# A minibinder for an LSD1 subclass zinc finger protein

The target is an LSD1 subclass zinc finger protein from Microbacteriaceae, possibly a single domain of it.

Target sequence: MTVVDGNALAGVLSEVLGPEPTVTVLCCAGCGSRGSVARTAVYCSAMGTDARCRTCDTVLVTVVEAGSARWISLPGTRATLIPLPEDRG

Starting minibinder, 90 residues: QRIYNLGGWIVIARDPKFEGSIEFYYLLARIKQIQRTFGLKNKKKYKEVKEKVKKLAEEVAKEFGLSKKEVEKVIKANEEEFEEFLKELQ

A model of the two together, with the target as the first chain:
Amino acid sequence: MTVVDGNALAGVLSEVLGPEPTVTVLCCAGCGSRGSVARTAVYCSAMGTDARCRTCDTVLVTVVEAGSARWISLPGTRATLIPLPEDRG
Amino acid sequence: QRIYNLGGWIVIARDPKFEGSIEFYYLLARIKQIQRTFGLKNKKKYKEVKEKVKKLAEEVAKEFGLSKKEVEKVIKANEEEFEEFLKELQ
């Protein structure tokens, strides 16, 4: 099992969270901490891939391959915060 | 590709003609999630993981009309991958 940072999920999550998914902020339901996808601890294995909260180890994102499809869940994510374009000003 | 939502999961099908029972693969995905989550937390507590998988399988089969044979098939299809996962932990 390999542990990497959240940039490993960029391709998968771009289809769900939009462009630049690694800057999306995930709010952990376990401890309330907020952090970008890029800052999560990502565990890759034969059974799938988990992005976990670095504070409390809650699974924030899970990706599983089954039936020629990718199955994506955010089981411990309370909310996702995507920056609005106007915040660039 | 097509995007579906089933049981709170986002499903991205690479083949537009997604084949097989989607409920079968939903159960498979849920089983893999449980095994990964509890395998990491419980460190080889096989009995506890097996009981959670059994309970989930009963709930999904009831909700989506999967037969006992279909449930057994999903569990059997997952066994090799779960054994490989356990090797990765140790």
């Amino acid at each position: 099992m390999t542990v990497v940072d959240g940039n490993a999920l960029a391709g998968v999550l771009s289809e769900v969270l939009g462009p630049e998914p690694t800057v999306t902020v995930l709010c952990c339901a376990g401890c309330g901490s907020r952090g970008s996808v890029a800052r999560t601890a990502v565990y890759c294995s034969a059974m799938g891939t988990d992005a976990r909260c670095r504070t409390c180890d809650t699974v924030l994102v899970t990706v599983v391959e089954a039936g020629s499809a990718r199955w994506i869940s955010l089981p411990g994510t309370r909310a996702t915060l995507i920056p609005l374009p106007e915040d660039r000003g | 590709q097509r995007i579906y939502n089933l049981g709170g999961w986002i499903v991205i099908a690479r083949d537009p003609k997604f084949e097989g029972s989607i409920e079968f693969y939903y159960l498979l995905a849920r089983i893999k999630q449980i095994q990964r989550t509890f395998g990491l937390k419980n460190k080889k507590k096989y009995k506890e993981v097996k009981e959670k998988v059994k309970k989930l399988a009963e709930e999904v089969a009831k909700e989506f009309g999967l037969s006992k044979k279909e449930v057994e098939k999903v569990i059997k299809a997952n066994e090799e991958e779960f054994e490989e996962f356990l090797k990765e932990l140790q």

The site lies mainly on the target's strands. The binder's second strand pairs with the backbone of target Arg70 and Ile72, while its first helix runs past target Trp71 and Val64 toward Met47, a loop residue that its third helix also reaches. All structures and binding outcomes here come from computation, not measurement.

Each mutant is made from the current lead, initially the starting design, and compared with it.

## Glutamate in place of Gln33

Gln33, in the binder's first helix, rests against target Thr62. The glutamate mutant's predicted binding is judged equivalent, and the edit is set aside. Glutamate only grazes target Thr62 and Pro75, so its charge seems tolerated but unrewarded.

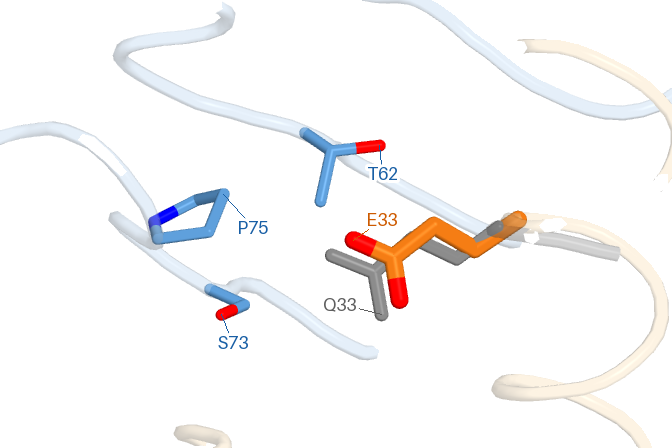
Glutamate (orange) in place of binder Gln33 (gray), with target Thr62, Ser73 and Pro75 (blue). Each close-up shows one of several predicted models, with close polar atoms joined by dashes; the discussion ignores those that don't recur across predictions.

## Glutamate in place of Val11

Val11, in the binder's second strand, lies against target Trp71. Glutamate here decreases predicted affinity, so valine stays. No reliable pose emerges, but a carboxylate probably pays heavily for losing its water beside the indole ring.

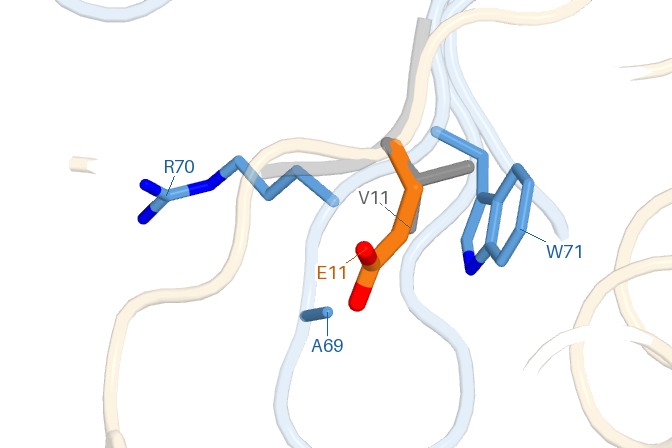
Glutamate in place of binder Val11, with target Ala69, Arg70 and Trp71.

## Arginine in place of Lys32

Lys32, in the binder's first helix, touches target Met47 and Val64 and hydrogen-bonds to the backbone of target Glu65. With arginine, the binder is predicted to bind about as tightly, and lysine stays. The Met47 contact and hydrogen bond persist, perhaps sufficing, although the Val64 contact goes and binder Leu40 leaves target Met1.

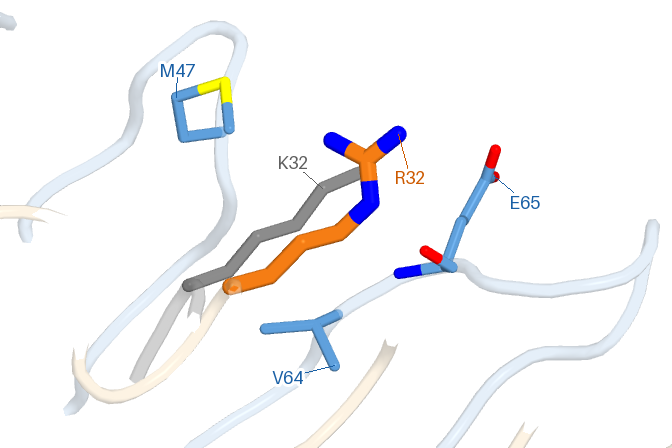
Arginine in place of binder Lys32, with target Met47, Val64 and Glu65.

## Methionine in place of Ile22

Ile22, in the binder's first helix, leans on target Trp71. With methionine, the modelled interaction benefits, and this mutant becomes the current lead. Methionine itself only brushes Trp71, but binder Phe18 now meets that ring. The flexible, unbranched side chain may let its neighbour settle into place.

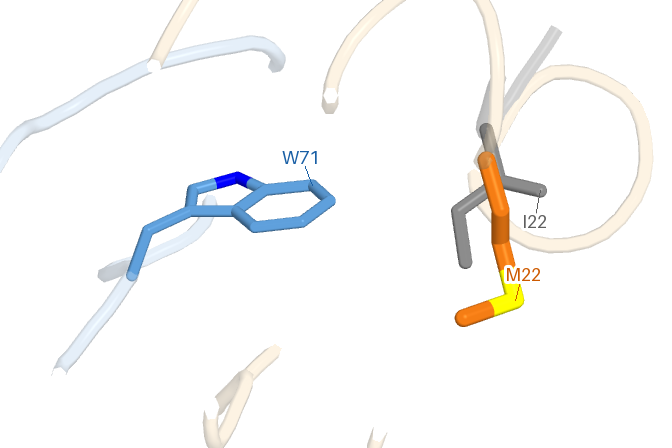
Methionine in place of binder Ile22, with target Trp71.

## Tryptophan in place of Ile12

Ile12, in the binder's second strand, contacts target Glu15, Val16 and Ile72 and pairs its backbone with target Arg70. Tryptophan renders the binder far less potent in predicted binding and is discarded. There is no dependable pose to inspect; the bulky ring plausibly crowds the paired strands apart.

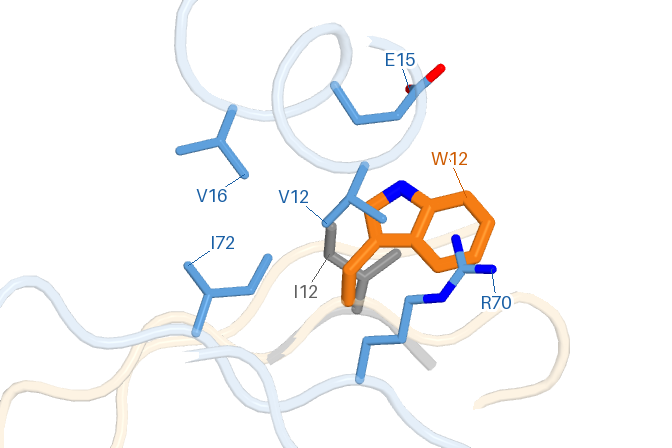
Tryptophan in place of binder Ile12, with target Glu15, Val16, Arg70 and Ile72.

## Threonine in place of Gly8

Gly8, in the loop before the binder's second strand, has no consistent target contact. Swap in threonine and the design ends up a far weaker predicted binder, so glycine stays. The mutant cannot be placed with confidence, and contacts offer no explanation. The turn may need a backbone shape that glycine adopts most easily.

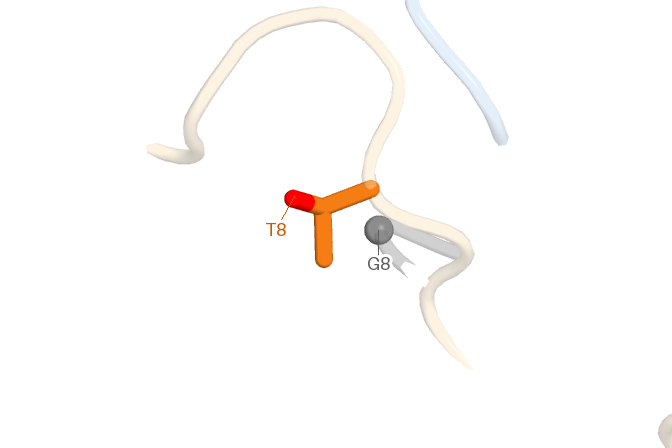
Threonine in place of binder Gly8, with no target residue near enough to draw.

## Valine in place of Tyr25

Tyr25, in the binder's first helix, covers target Ala66, Gly67 and Trp71. The valine mutant's computed binding is judged far worse, and tyrosine is kept. No trustworthy pose results. Valine is probably too short to span the same surface, and its branching suits helices poorly.

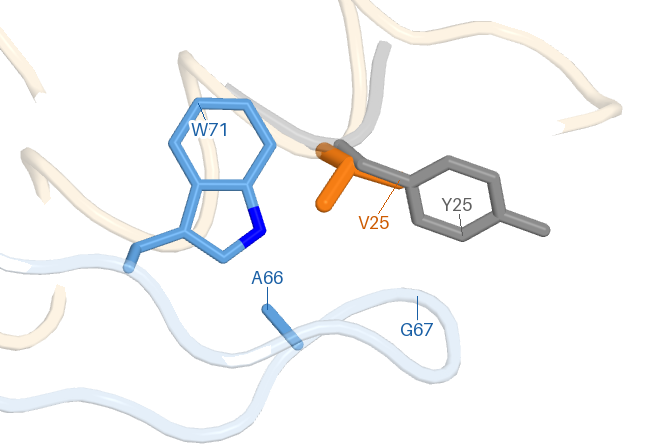
Valine in place of binder Tyr25, with target Ala66, Gly67 and Trp71.

## Leucine in place of Phe18

Phe18, in the binder's first helix, contacts target Ala69 and Trp71. Leucine leaves predicted affinity essentially unaltered and is not adopted. It merely skims target Gly67 and Ala69, but gains elsewhere may compensate: binder Arg36 hydrogen-bonds to the backbone of target Met47, and binder Leu89 meets target Met1.

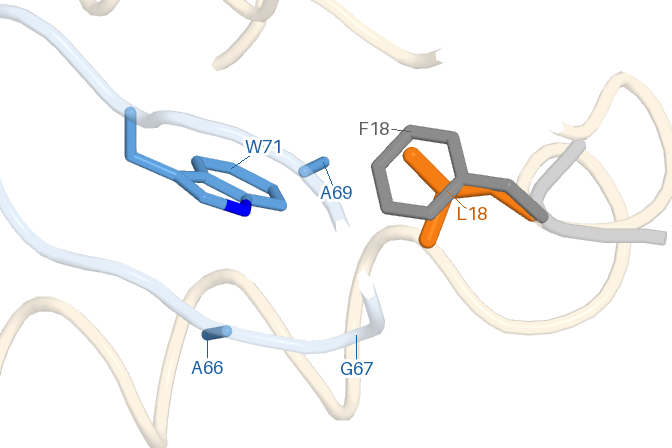
Leucine in place of binder Phe18, with target Gly67, Ala69 and Trp71.

## Tyrosine in place of Gln1

Gln1, at the binder's amino terminus, lightly touches target Glu15 in the current lead. With tyrosine, the binder is predicted to bind less tightly, so glutamine stays. Tyrosine makes fuller contact with Glu15, so contacts alone do not explain the loss. That carboxylate may prefer water or a small polar neighbour.

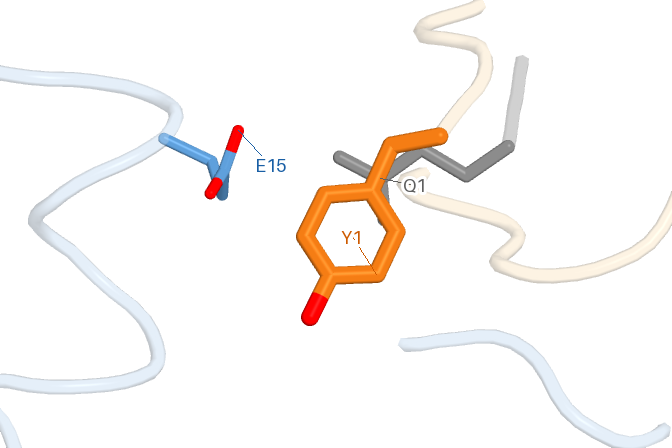
Tyrosine in place of binder Gln1, with target Glu15.

## Tryptophan in place of Phe82

Phe82, in the binder's third helix, just reaches target Met47. With tryptophan, the modelled interaction is essentially unaffected, and the current lead stands. The contact remains glancing, suggesting that the larger ring buries little extra target surface.

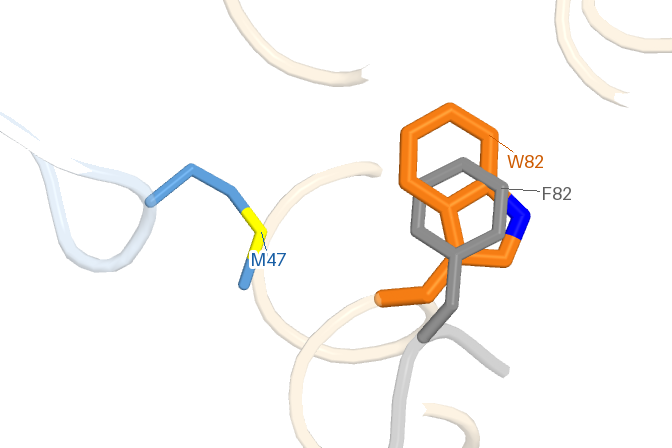
Tryptophan in place of binder Phe82, with target Met47.

## Aspartate in place of Glu81

Glu81, in the binder's third helix, makes no lasting target contact. Aspartate renders the binder more potent in predicted binding and joins Met22 in the current lead. It only brushes target Ala46 and Met47, but binder Glu84 and Phe82, respectively, now settle against them. Binder Arg36 gains a hydrogen bond to the Met47 backbone while leaving target Thr49, and binder Lys32 loses its bond to target Glu65. The gain may come from reseating around the target loop.

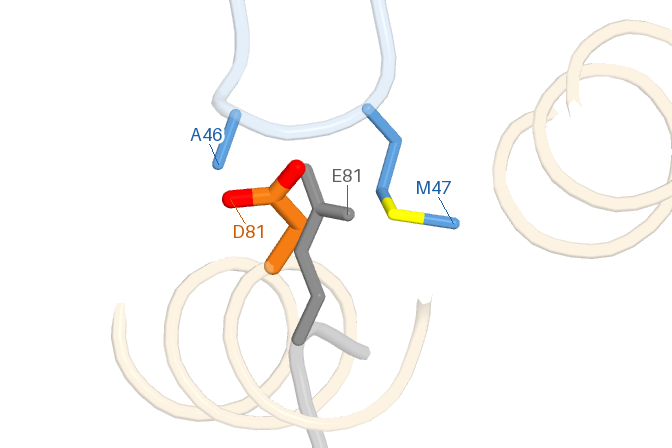
Aspartate in place of binder Glu81, with the old binder laid onto the new pose beside target Ala46 and Met47.

## Methionine in place of Arg36

Arg36, in the binder's first helix, lies along target Met47, Gly48 and Asp50. It forms a salt bridge with Asp50 and hydrogen bonds to target Thr62 and the Met47 backbone. Swap in methionine and the design ends up a stronger predicted binder, becoming the current lead.

Methionine gives up those polar bonds but lines the target from Met47 through Asp50. Its backbone and that of binder Thr37 hydrogen-bond to target Arg52, and binder Gln33 bonds to target Thr62 and Ser73. Binder Ile12 and Glu88 lose contact with target Ile72 and Met1, respectively. A neutral chain may fill this space more cheaply than arginine, which must shed water and sit near the positive Arg52.

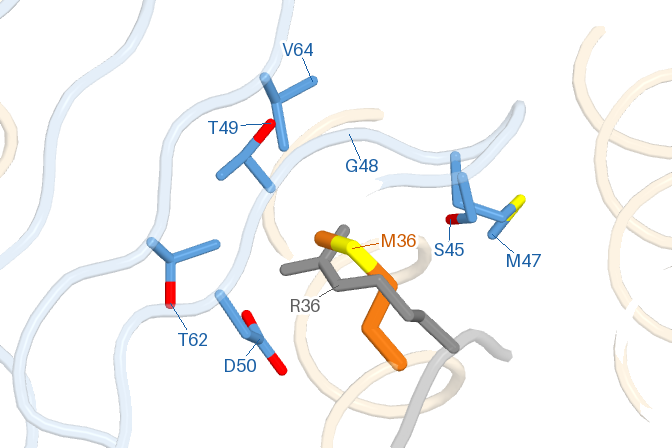
Methionine in place of binder Arg36, with target Met47, Gly48, Thr49, Asp50 and Thr62.

## Glutamate in place of Gln33, beside Met36

Binder Gln33 now rests on target Thr62 and hydrogen-bonds to it and to target Ser73. The glutamate mutant's predicted binding is again judged equivalent, and glutamine stays. The Thr62 contact survives without the hydrogen bonds, suggesting that they add little net stability.

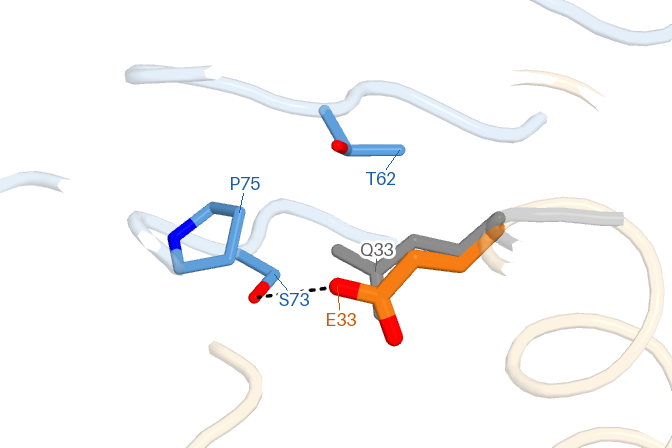
Glutamate in place of binder Gln33, with target Thr62, Ser73 and Pro75.

## Tyrosine in place of Gly8

Gly8 still makes no regular target contact from its binder loop. Tyrosine decreases predicted affinity and is dropped. Its backbone hydrogen-bonds to target Ser73, which loses its bond to binder Gln33. Binder Met22 replaces Phe18 against target Trp71, binder Leu28 gains target Ala66, and binder Ala29 leaves target Val64. As with threonine, a side chain may strain the turn.

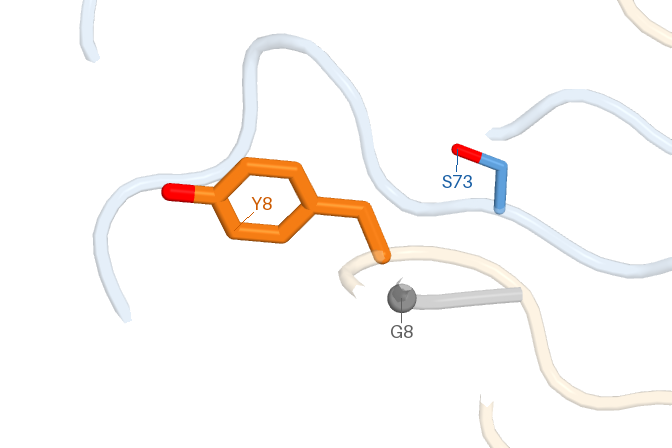
Tyrosine in place of binder Gly8, with target Ser73.

## Valine in place of Asn78

Asn78, in the binder's third helix, grazes target Met47. With valine, the binder is expected to bind less tightly, so asparagine stays. Valine sits more fully against Met47 and contacts appear elsewhere, though binder Ala29 loses target Val64 and binder Gln33 its bond to target Ser73. These mixed changes do not clearly explain the result.

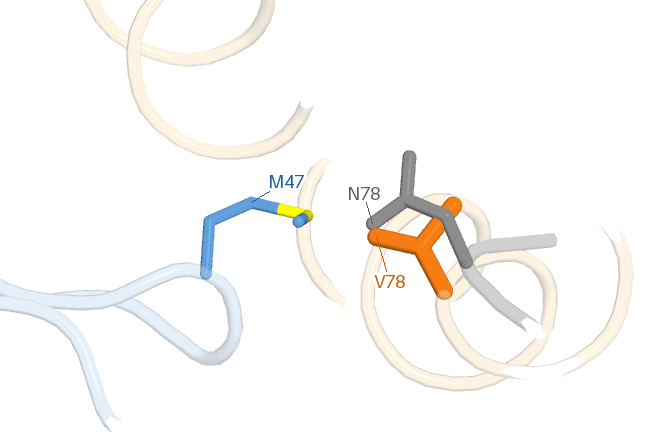
Valine in place of binder Asn78, with target Met47.

## Glutamine in place of Arg14

Arg14, in a binder loop, sits near the like charge of target Arg70. With glutamine, the modelled interaction is essentially unaffected, and arginine stays. Glutamine skims target Ser68, binder Ile12 regains target Ile72, and binder Glu88 replaces Phe85 against target Met1. Water may already screen the repulsion between the arginines.

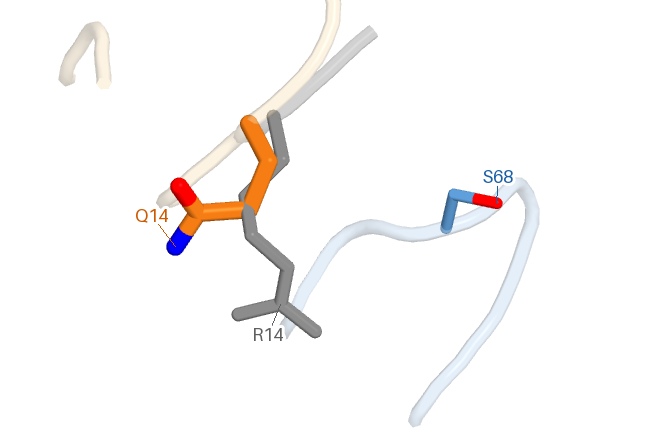
Glutamine in place of binder Arg14, with target Ser68.

## The final design

The best design carries methionine in place of Ile22, aspartate in place of Glu81 and methionine in place of Arg36. Its predicted binding is far better than the starting design's, and its interface is confidently modelled.

Final sequence: QRIYNLGGWIVIARDPKFEGSMEFYYLLARIKQIQMTFGLKNKKKYKEVKEKVKKLAEEVAKEFGLSKKEVEKVIKANEEDFEEFLKELQ

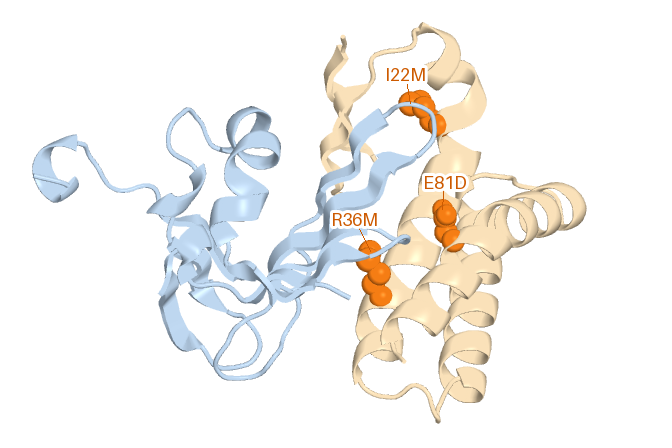
The final complex, with the target pale blue, the binder pale orange and side chains that differ from the start as orange spheres.

## What this target wants

The predictions favor a binder strand paired with target Arg70 and Ile72, bearing compact hydrophobic side chains at binder positions 11 and 12 and preceded by glycine at 8. They favor nonpolar cover for target Trp71, including the binder's aromatic Tyr25, with flexible Met22 nearby. Along target Met47 through Asp50, they prefer methionine to arginine at binder position 36, and the shorter acid at 81 beside the target loop.

Binder positions 14, 18, 32, 33 and 82 tolerate the substitutes tried. The predictions disfavor a negative charge at binder position 11, great bulk at 12, a small branched residue at 25 and side chains at 8. They also disfavor tyrosine at 1 and valine at 78, even though each makes closer contact with the target.